# Designing a minibinder against the ribonuclease P protein

The target was the protein component of ribonuclease P, the enzyme that trims the 5′ leader from precursor tRNA, from an unclassified Ignavibacteriota bacterium. The site spanned helices, strands and loops, and mixed hydrophobic side chains with basic ones.

Target sequence: MNSLTPLMVPIKGHDSFKRVLAKGIIVRTDNFLGSFVPNTRKIEPVCFGISIPKRHAKKAVVRNRTKRLVKESLISLAQNEKEKLLTFEEFVLIRTVKLPSHPKLVRLDDVKSEIYALFGKAMMRIG

Starting binder, 73 residues: QEPIDLSYSEVIIEALMIILEMPEKDDEAVEKALDKVVEKVKNGELVLPEGMTPEKLREDNREALKIAIRNLQ

At the start, binder helix 1 lay across target Phe17, Leu21, Leu33 and Ile94, with acidic residues facing target Lys54 and Arg55. The binder's N-terminal loop also met Lys54, while helix 3 ran past target Lys18, Ala22 and Ile26.

All structures and outcomes here were computed, and no binding was measured. Each mutant was made from the best binder so far, called the parent, and compared with it.

## Helix 1 and the N-terminal loop

Following L20Y/D60N/Q73L, the complex showed greatly impaired predicted binding. Binder Leu20 had rested against target Arg28 and Leu33. Tyrosine kept those contacts, hydrogen-bonded to Arg28 and reached target Thr96. Binder residue 60 retained its backbone hydrogen bond to target Lys18, and residue 73 had no lasting contact in either form. The contacts did not explain the loss, and the parent was kept.

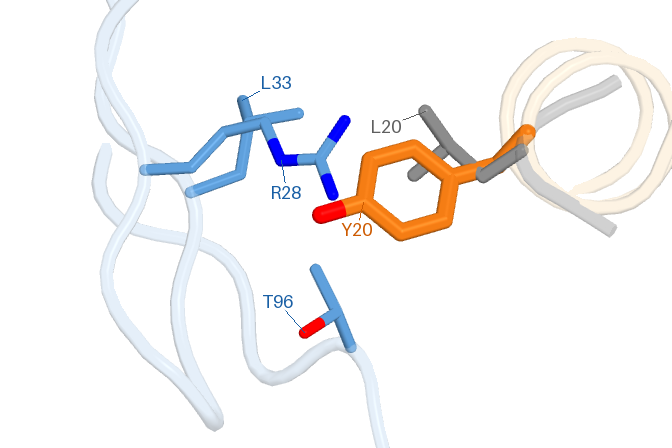
L20Y, with the old side chain in gray, the new one in orange, and target Arg28, Leu33 and Thr96 in blue. Throughout, dashed lines are the polar contacts of just the one model drawn; the description keeps to bonds found in a majority of the models.

The modelled interface after S9N was plausibly more stable. Ser9, in binder helix 1, had only packed against target Phe17. Asn9 added hydrogen bonds to the backbone of target Gly13, His14, Ser16 and Phe17, and to the Ser16 side chain. Its longer side chain ends in an amide that both donates and accepts hydrogen bonds, which probably suited this stretch of accessible backbone. This mutant became the parent.

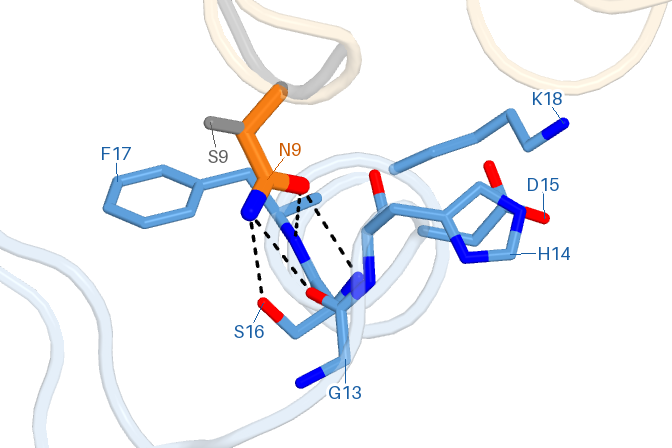
S9N beside the target segment from Gly13 to Lys18.

I4A/Y8R/E14D was a predicted loss for binding. In helix 1, Arg8 kept tyrosine's contact with target His14, hydrogen-bonded to it and formed a salt bridge with target Asp15, while Asp14 preserved the bridge to target Arg55. However, binder loop residues 4 and 5 let go of target Lys54, and binder Asn9 lost its bonds to target Gly13 and His14. These losses may have outweighed the new charge pair, and the mutations were dropped.

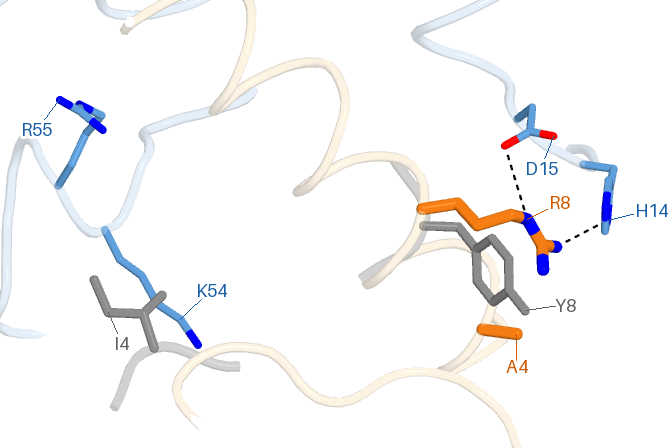
Y8R and I4A with target His14, Asp15, Lys54 and Arg55.

## The hydrophobic face of helix 1

I4Y/I13H/L20M was likely a major setback for predicted binding. In the parent, Ile4 had touched target Lys54, Ile13 had covered target Phe17 and Ile94, and Leu20 had met target Arg28, Leu33 and Thr96. The mutant could not be placed reliably on the target and was discarded. A polar histidine on the hydrophobic patch was a reasonable suspect, although the mutations were not tested separately.

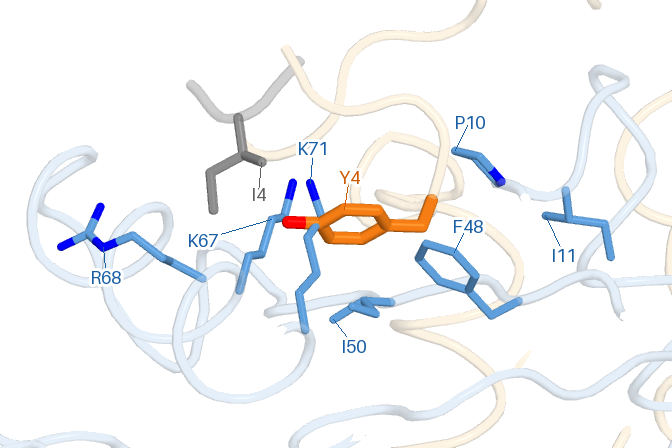
I4Y, overlaid on the parent's pose, with target Pro10, Ile11, Phe48, Ile50, Lys67, Arg68 and Lys71.

Following I12K, the complex showed severely impaired binding in the prediction. Binder Ile12 had lain against target Lys18 and Leu21, and with lysine there, no dependable arrangement of the two proteins emerged. The mutation probably both removed nonpolar packing and brought a positive charge up to Lys18. Ile12 stayed.

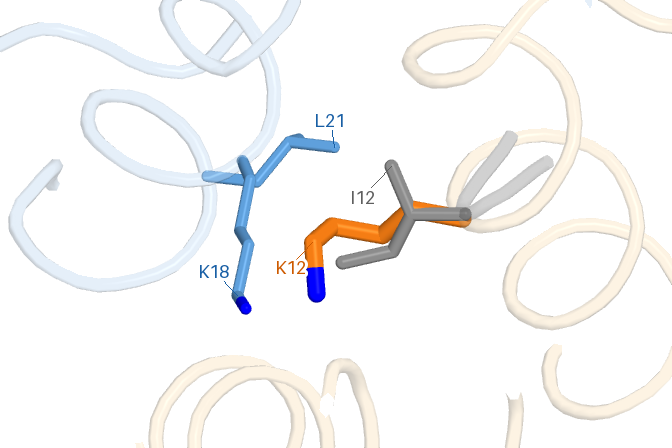
I12K next to target Lys18 and Leu21.

The modelled interface after E10R/L16R/L72R was plausibly far less stable. Binder Glu10 had only grazed target Lys54, but Leu16 had covered target Leu21, and Leu72 in helix 3 had met target Ile26 and Arg28. The mutant's position was too uncertain to assign new contacts. Adding arginines against a basic, partly hydrophobic surface presumably combined repulsion with poorer packing, and none was kept.

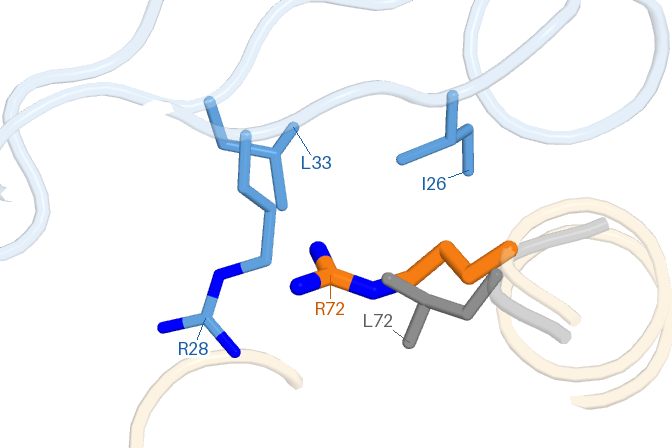
L72R, overlaid on the parent's pose, with target Ile26, Arg28 and Leu33.

I13K was a large loss for predicted binding. Binder Ile13 had sat on target Phe17 and Ile94, whereas the lysine mutant found no convincing placement and was rejected. Burying a charge among nonpolar side chains is costly. Together with the earlier histidine-containing mutant, this suggested that position 13 needed a hydrophobic residue.

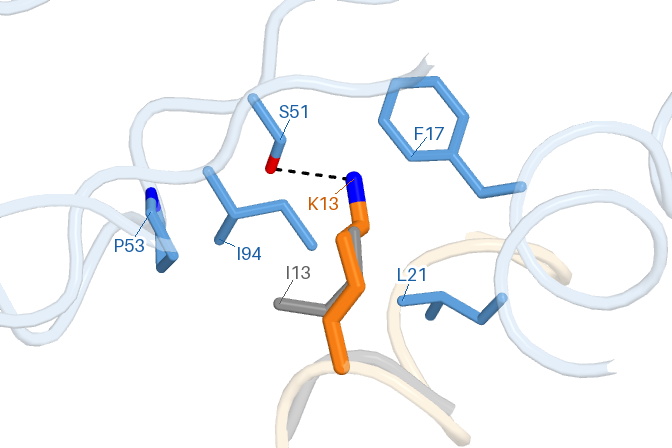
I13K among target Phe17, Leu21, Ser51, Pro53 and Ile94.

Y8I/I12L/L20F was likely a serious setback, as modelled. Binder Ile8 still touched target His14, Leu12 still met target Lys18 and Leu21, and Phe20 kept target Arg28 and Leu33 but not Thr96. Binder Asn9 lost its bonds to the backbone of target Gly13, His14 and Ser16, although binder Asn71 gained one to target Ala22. The altered shapes may have shifted helix 1, even though every replacement was hydrophobic. The parent remained.

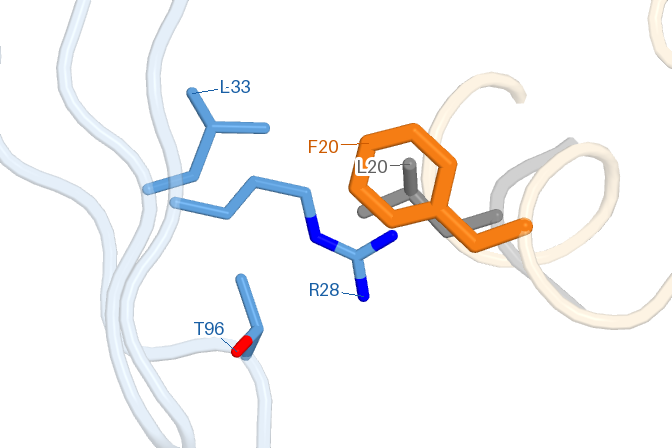
L20F against target Arg28, Leu33 and Thr96.

## Around target Lys54 and Arg55

Following E10D/M17A/K40R, the complex showed impaired predicted binding. In helix 1, Met17 had reached target Arg55, His56, Ile94 and Thr96, but alanine reached only Arg55. Binder Asp10 lost glutamate's faint contact with target Lys54, and Arg40 in helix 2 left a positive charge near Arg55, as lysine had. The loss could not be assigned to any one mutation, and all were set aside.

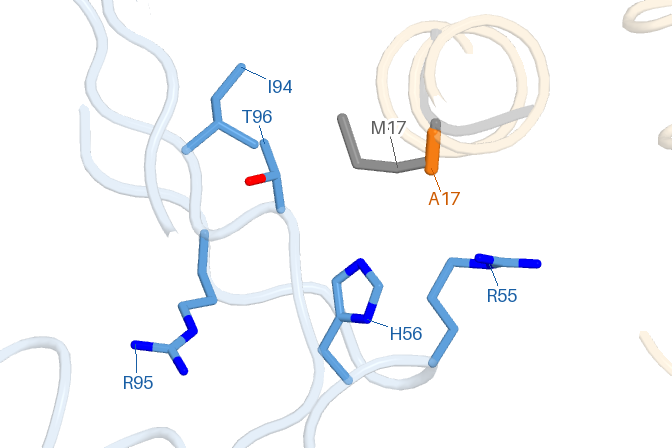
M17A with target Arg55, His56, Ile94, Arg95 and Thr96.

After D5E, the computed interface was plausibly more stable. This binder loop residue hydrogen-bonded through its backbone to target Lys54 both before and after. A longer acidic side chain might have sat more favorably near the basic surface, but no new contact accounted for the gain. Glu5 joined Asn9 in the parent.

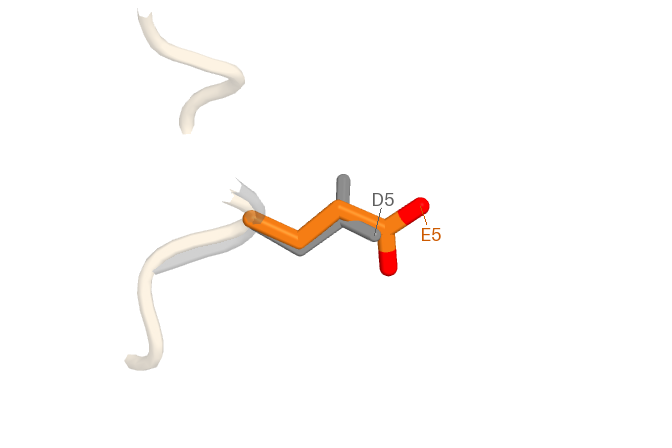
D5E, with no target residue near enough to be drawn.

## Helix 3 and the flanks of helix 1

N61F/I67Q/I69V was a predicted gain for binding. Within helix 3, Phe61 packed against target Lys18, which asparagine had scarcely reached. Gln67 kept the contact with target Ala22, and residue 69 still made no persistent contact. Binder Tyr8 also gained a hydrogen bond to Lys18 and packing against target Asp15, while binder Leu20 left target Thr96. An aromatic ring along lysine's aliphatic stem could have helped, but its effect was not isolated. All three mutations were carried forward.

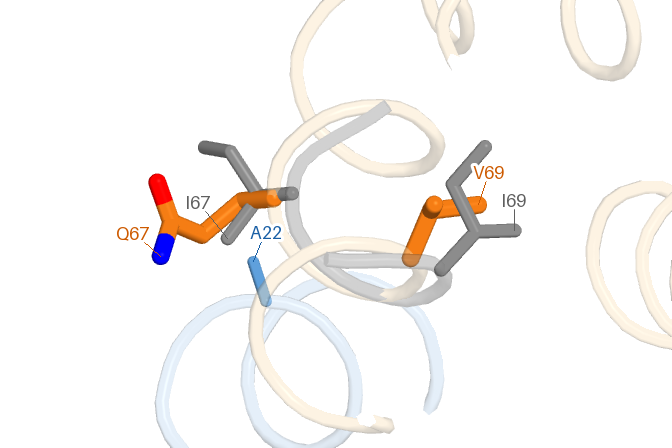
I67Q and I69V with target Ala22.

N9E was likely a setback for computed binding. Binder Glu9 still touched target Phe17 but lost asparagine's hydrogen bonds to the target segment from Gly13 to Phe17. A new salt bridge between binder Glu10 and target Lys54 apparently did not compensate. Glutamate's carboxylate cannot donate hydrogen bonds, and the original serine was probably too short to make these ones. Asn9 was retained.

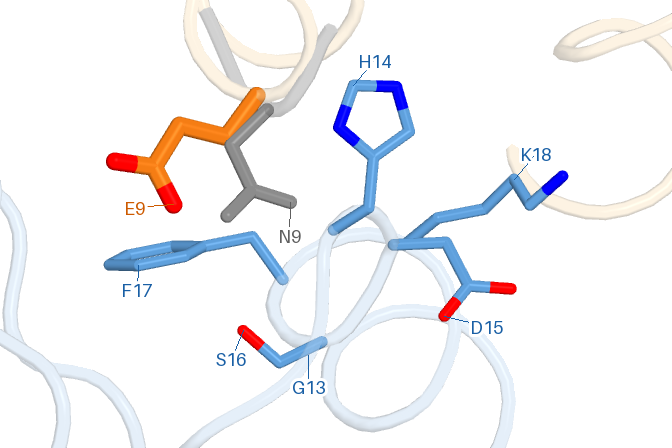
N9E beside the target segment from Gly13 to Lys18.

Following M17R, the complex showed essentially unchanged predicted binding. Binder Met17 had contacted target Arg55, His56 and Thr96, whereas arginine touched only Arg55 and brought a like charge close to it. A new salt bridge from binder Glu45 to Arg55 may have offset this, or position 17 may simply have contributed little. The parent kept methionine.

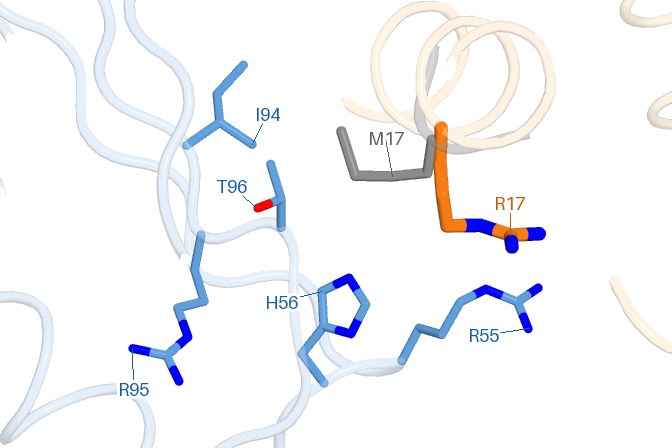
M17R with target Arg55, His56, Ile94, Arg95 and Thr96.

The modelled interface after D60A was plausibly about as stable as before. This helix 3 residue bonded to target Lys18 through its backbone, which alanine could also do, so the acidic side chain appeared dispensable. The mutation was not adopted.

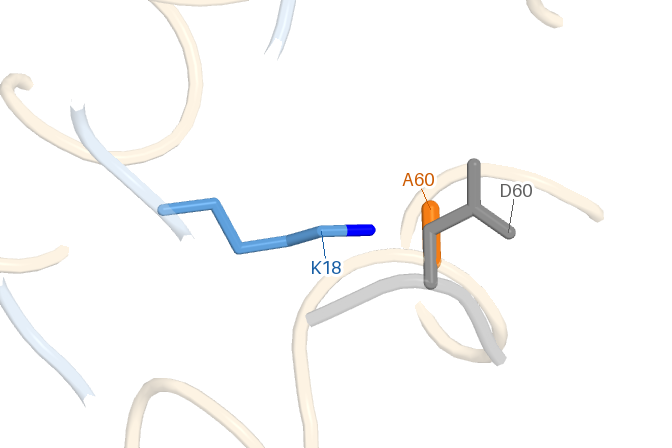
D60A beside target Lys18.

N9E/I12L/M17E was a loss for predicted binding. Binder Glu17 formed a salt bridge with target Arg55 and a hydrogen bond with target His56, where methionine had only packed. However, Glu9 again gave up the asparagine's hydrogen bonds, and binder residues 12 and 13 both lost touch with target Phe17. Since N9E alone had been unfavorable, it may have been enough to explain this result. The parent was unchanged.

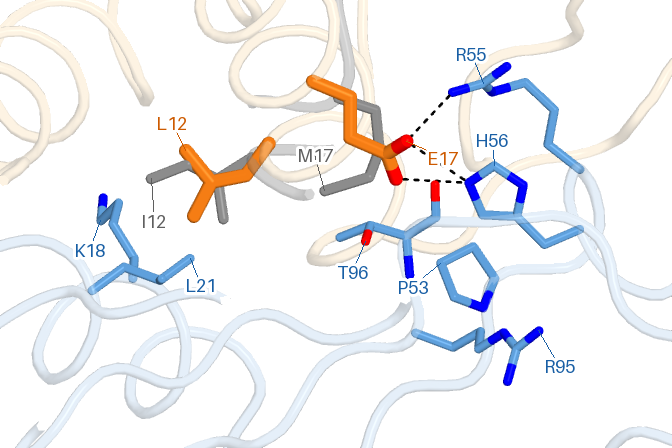
M17E and I12L with target Lys18, Leu21, Pro53, Arg55, His56, Arg95 and Thr96.

E5K/A68N/N71D was likely a wash in the prediction. Binder Lys5 kept the backbone bond to target Lys54 despite the charge reversal. In helix 3, Asn68 exchanged alanine's packing against target Leu21 for hydrogen bonds to the backbone of target Leu21, Ala22 and Gly24. Binder Asn71 had made those bonds before, and Asp71 instead formed a salt bridge with target Arg125. One asparagine seemed to have taken over the other's role. These mutations were not carried forward.

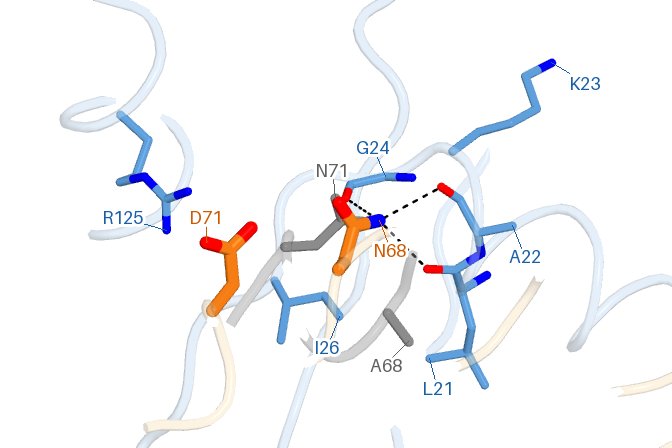
N71D and A68N, with the parent overlaid on the new pose, near target Leu21, Ala22, Lys23, Gly24, Ile26 and Arg125.

Following M17A alone, the complex showed roughly unchanged computed binding. Binder Ala17 kept contact with target Arg55 but lost His56 and Thr96, suggesting that this packing added little. The earlier loss with E10D/M17A/K40R may therefore have come from the other mutations or their combination, although that mutant had a different parent. Met17 stayed.

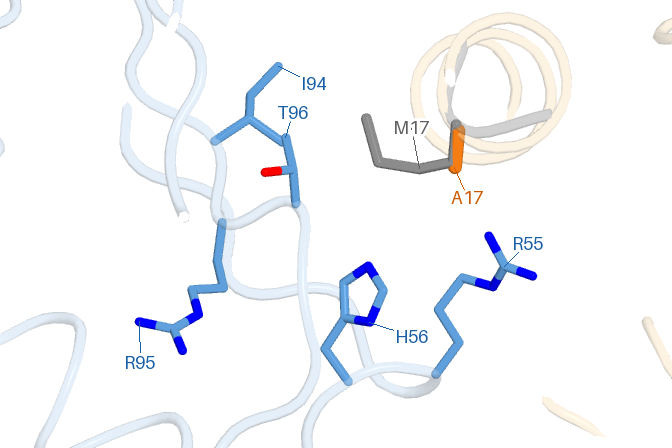
M17A facing target Arg55, His56, Ile94, Arg95 and Thr96.

## The interface as a whole

The best design carried D5E/S9N/N61F/I67Q/I69V. Its predicted binding was far better than that of the starting binder, and its interface was modelled with confidence.

Final binder sequence: QEPIELSYNEVIIEALMIILEMPEKDDEAVEKALDKVVEKVKNGELVLPEGMTPEKLREDFREALKQAVRNLQ

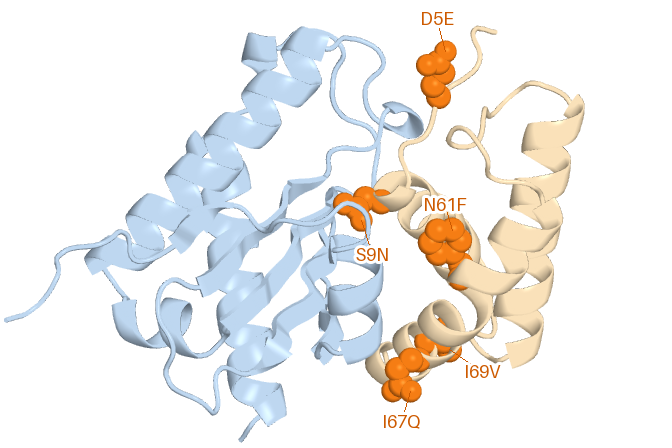
The final complex, with the target in pale blue, the binder in pale orange and the side chains that differ from the start as orange spheres.

The predictions favored an asparagine at binder position 9, bonded to the target backbone between Gly13 and Phe17, next to isoleucines at 12 and 13 covering target Phe17, Leu21 and Ile94. Binder leucines at 16, 20 and 72 extended this nonpolar face, although none was varied alone. Glutamate was preferred to aspartate at position 5, and Phe61, Gln67 and Val69 were favored as a set. The best design also kept binder Glu14 and Glu21 paired with target Arg55, and an asparagine in helix 3 bonded to the target backbone around Gly24.

Binder position 17 tolerated alanine or arginine, and position 60 tolerated alanine. The predictions argued most directly against lysine at 12 or 13 and glutamate at 9. On the less certain evidence of combined mutations, they also disfavored aromatic residues at 20 and arginines in place of the interface leucines.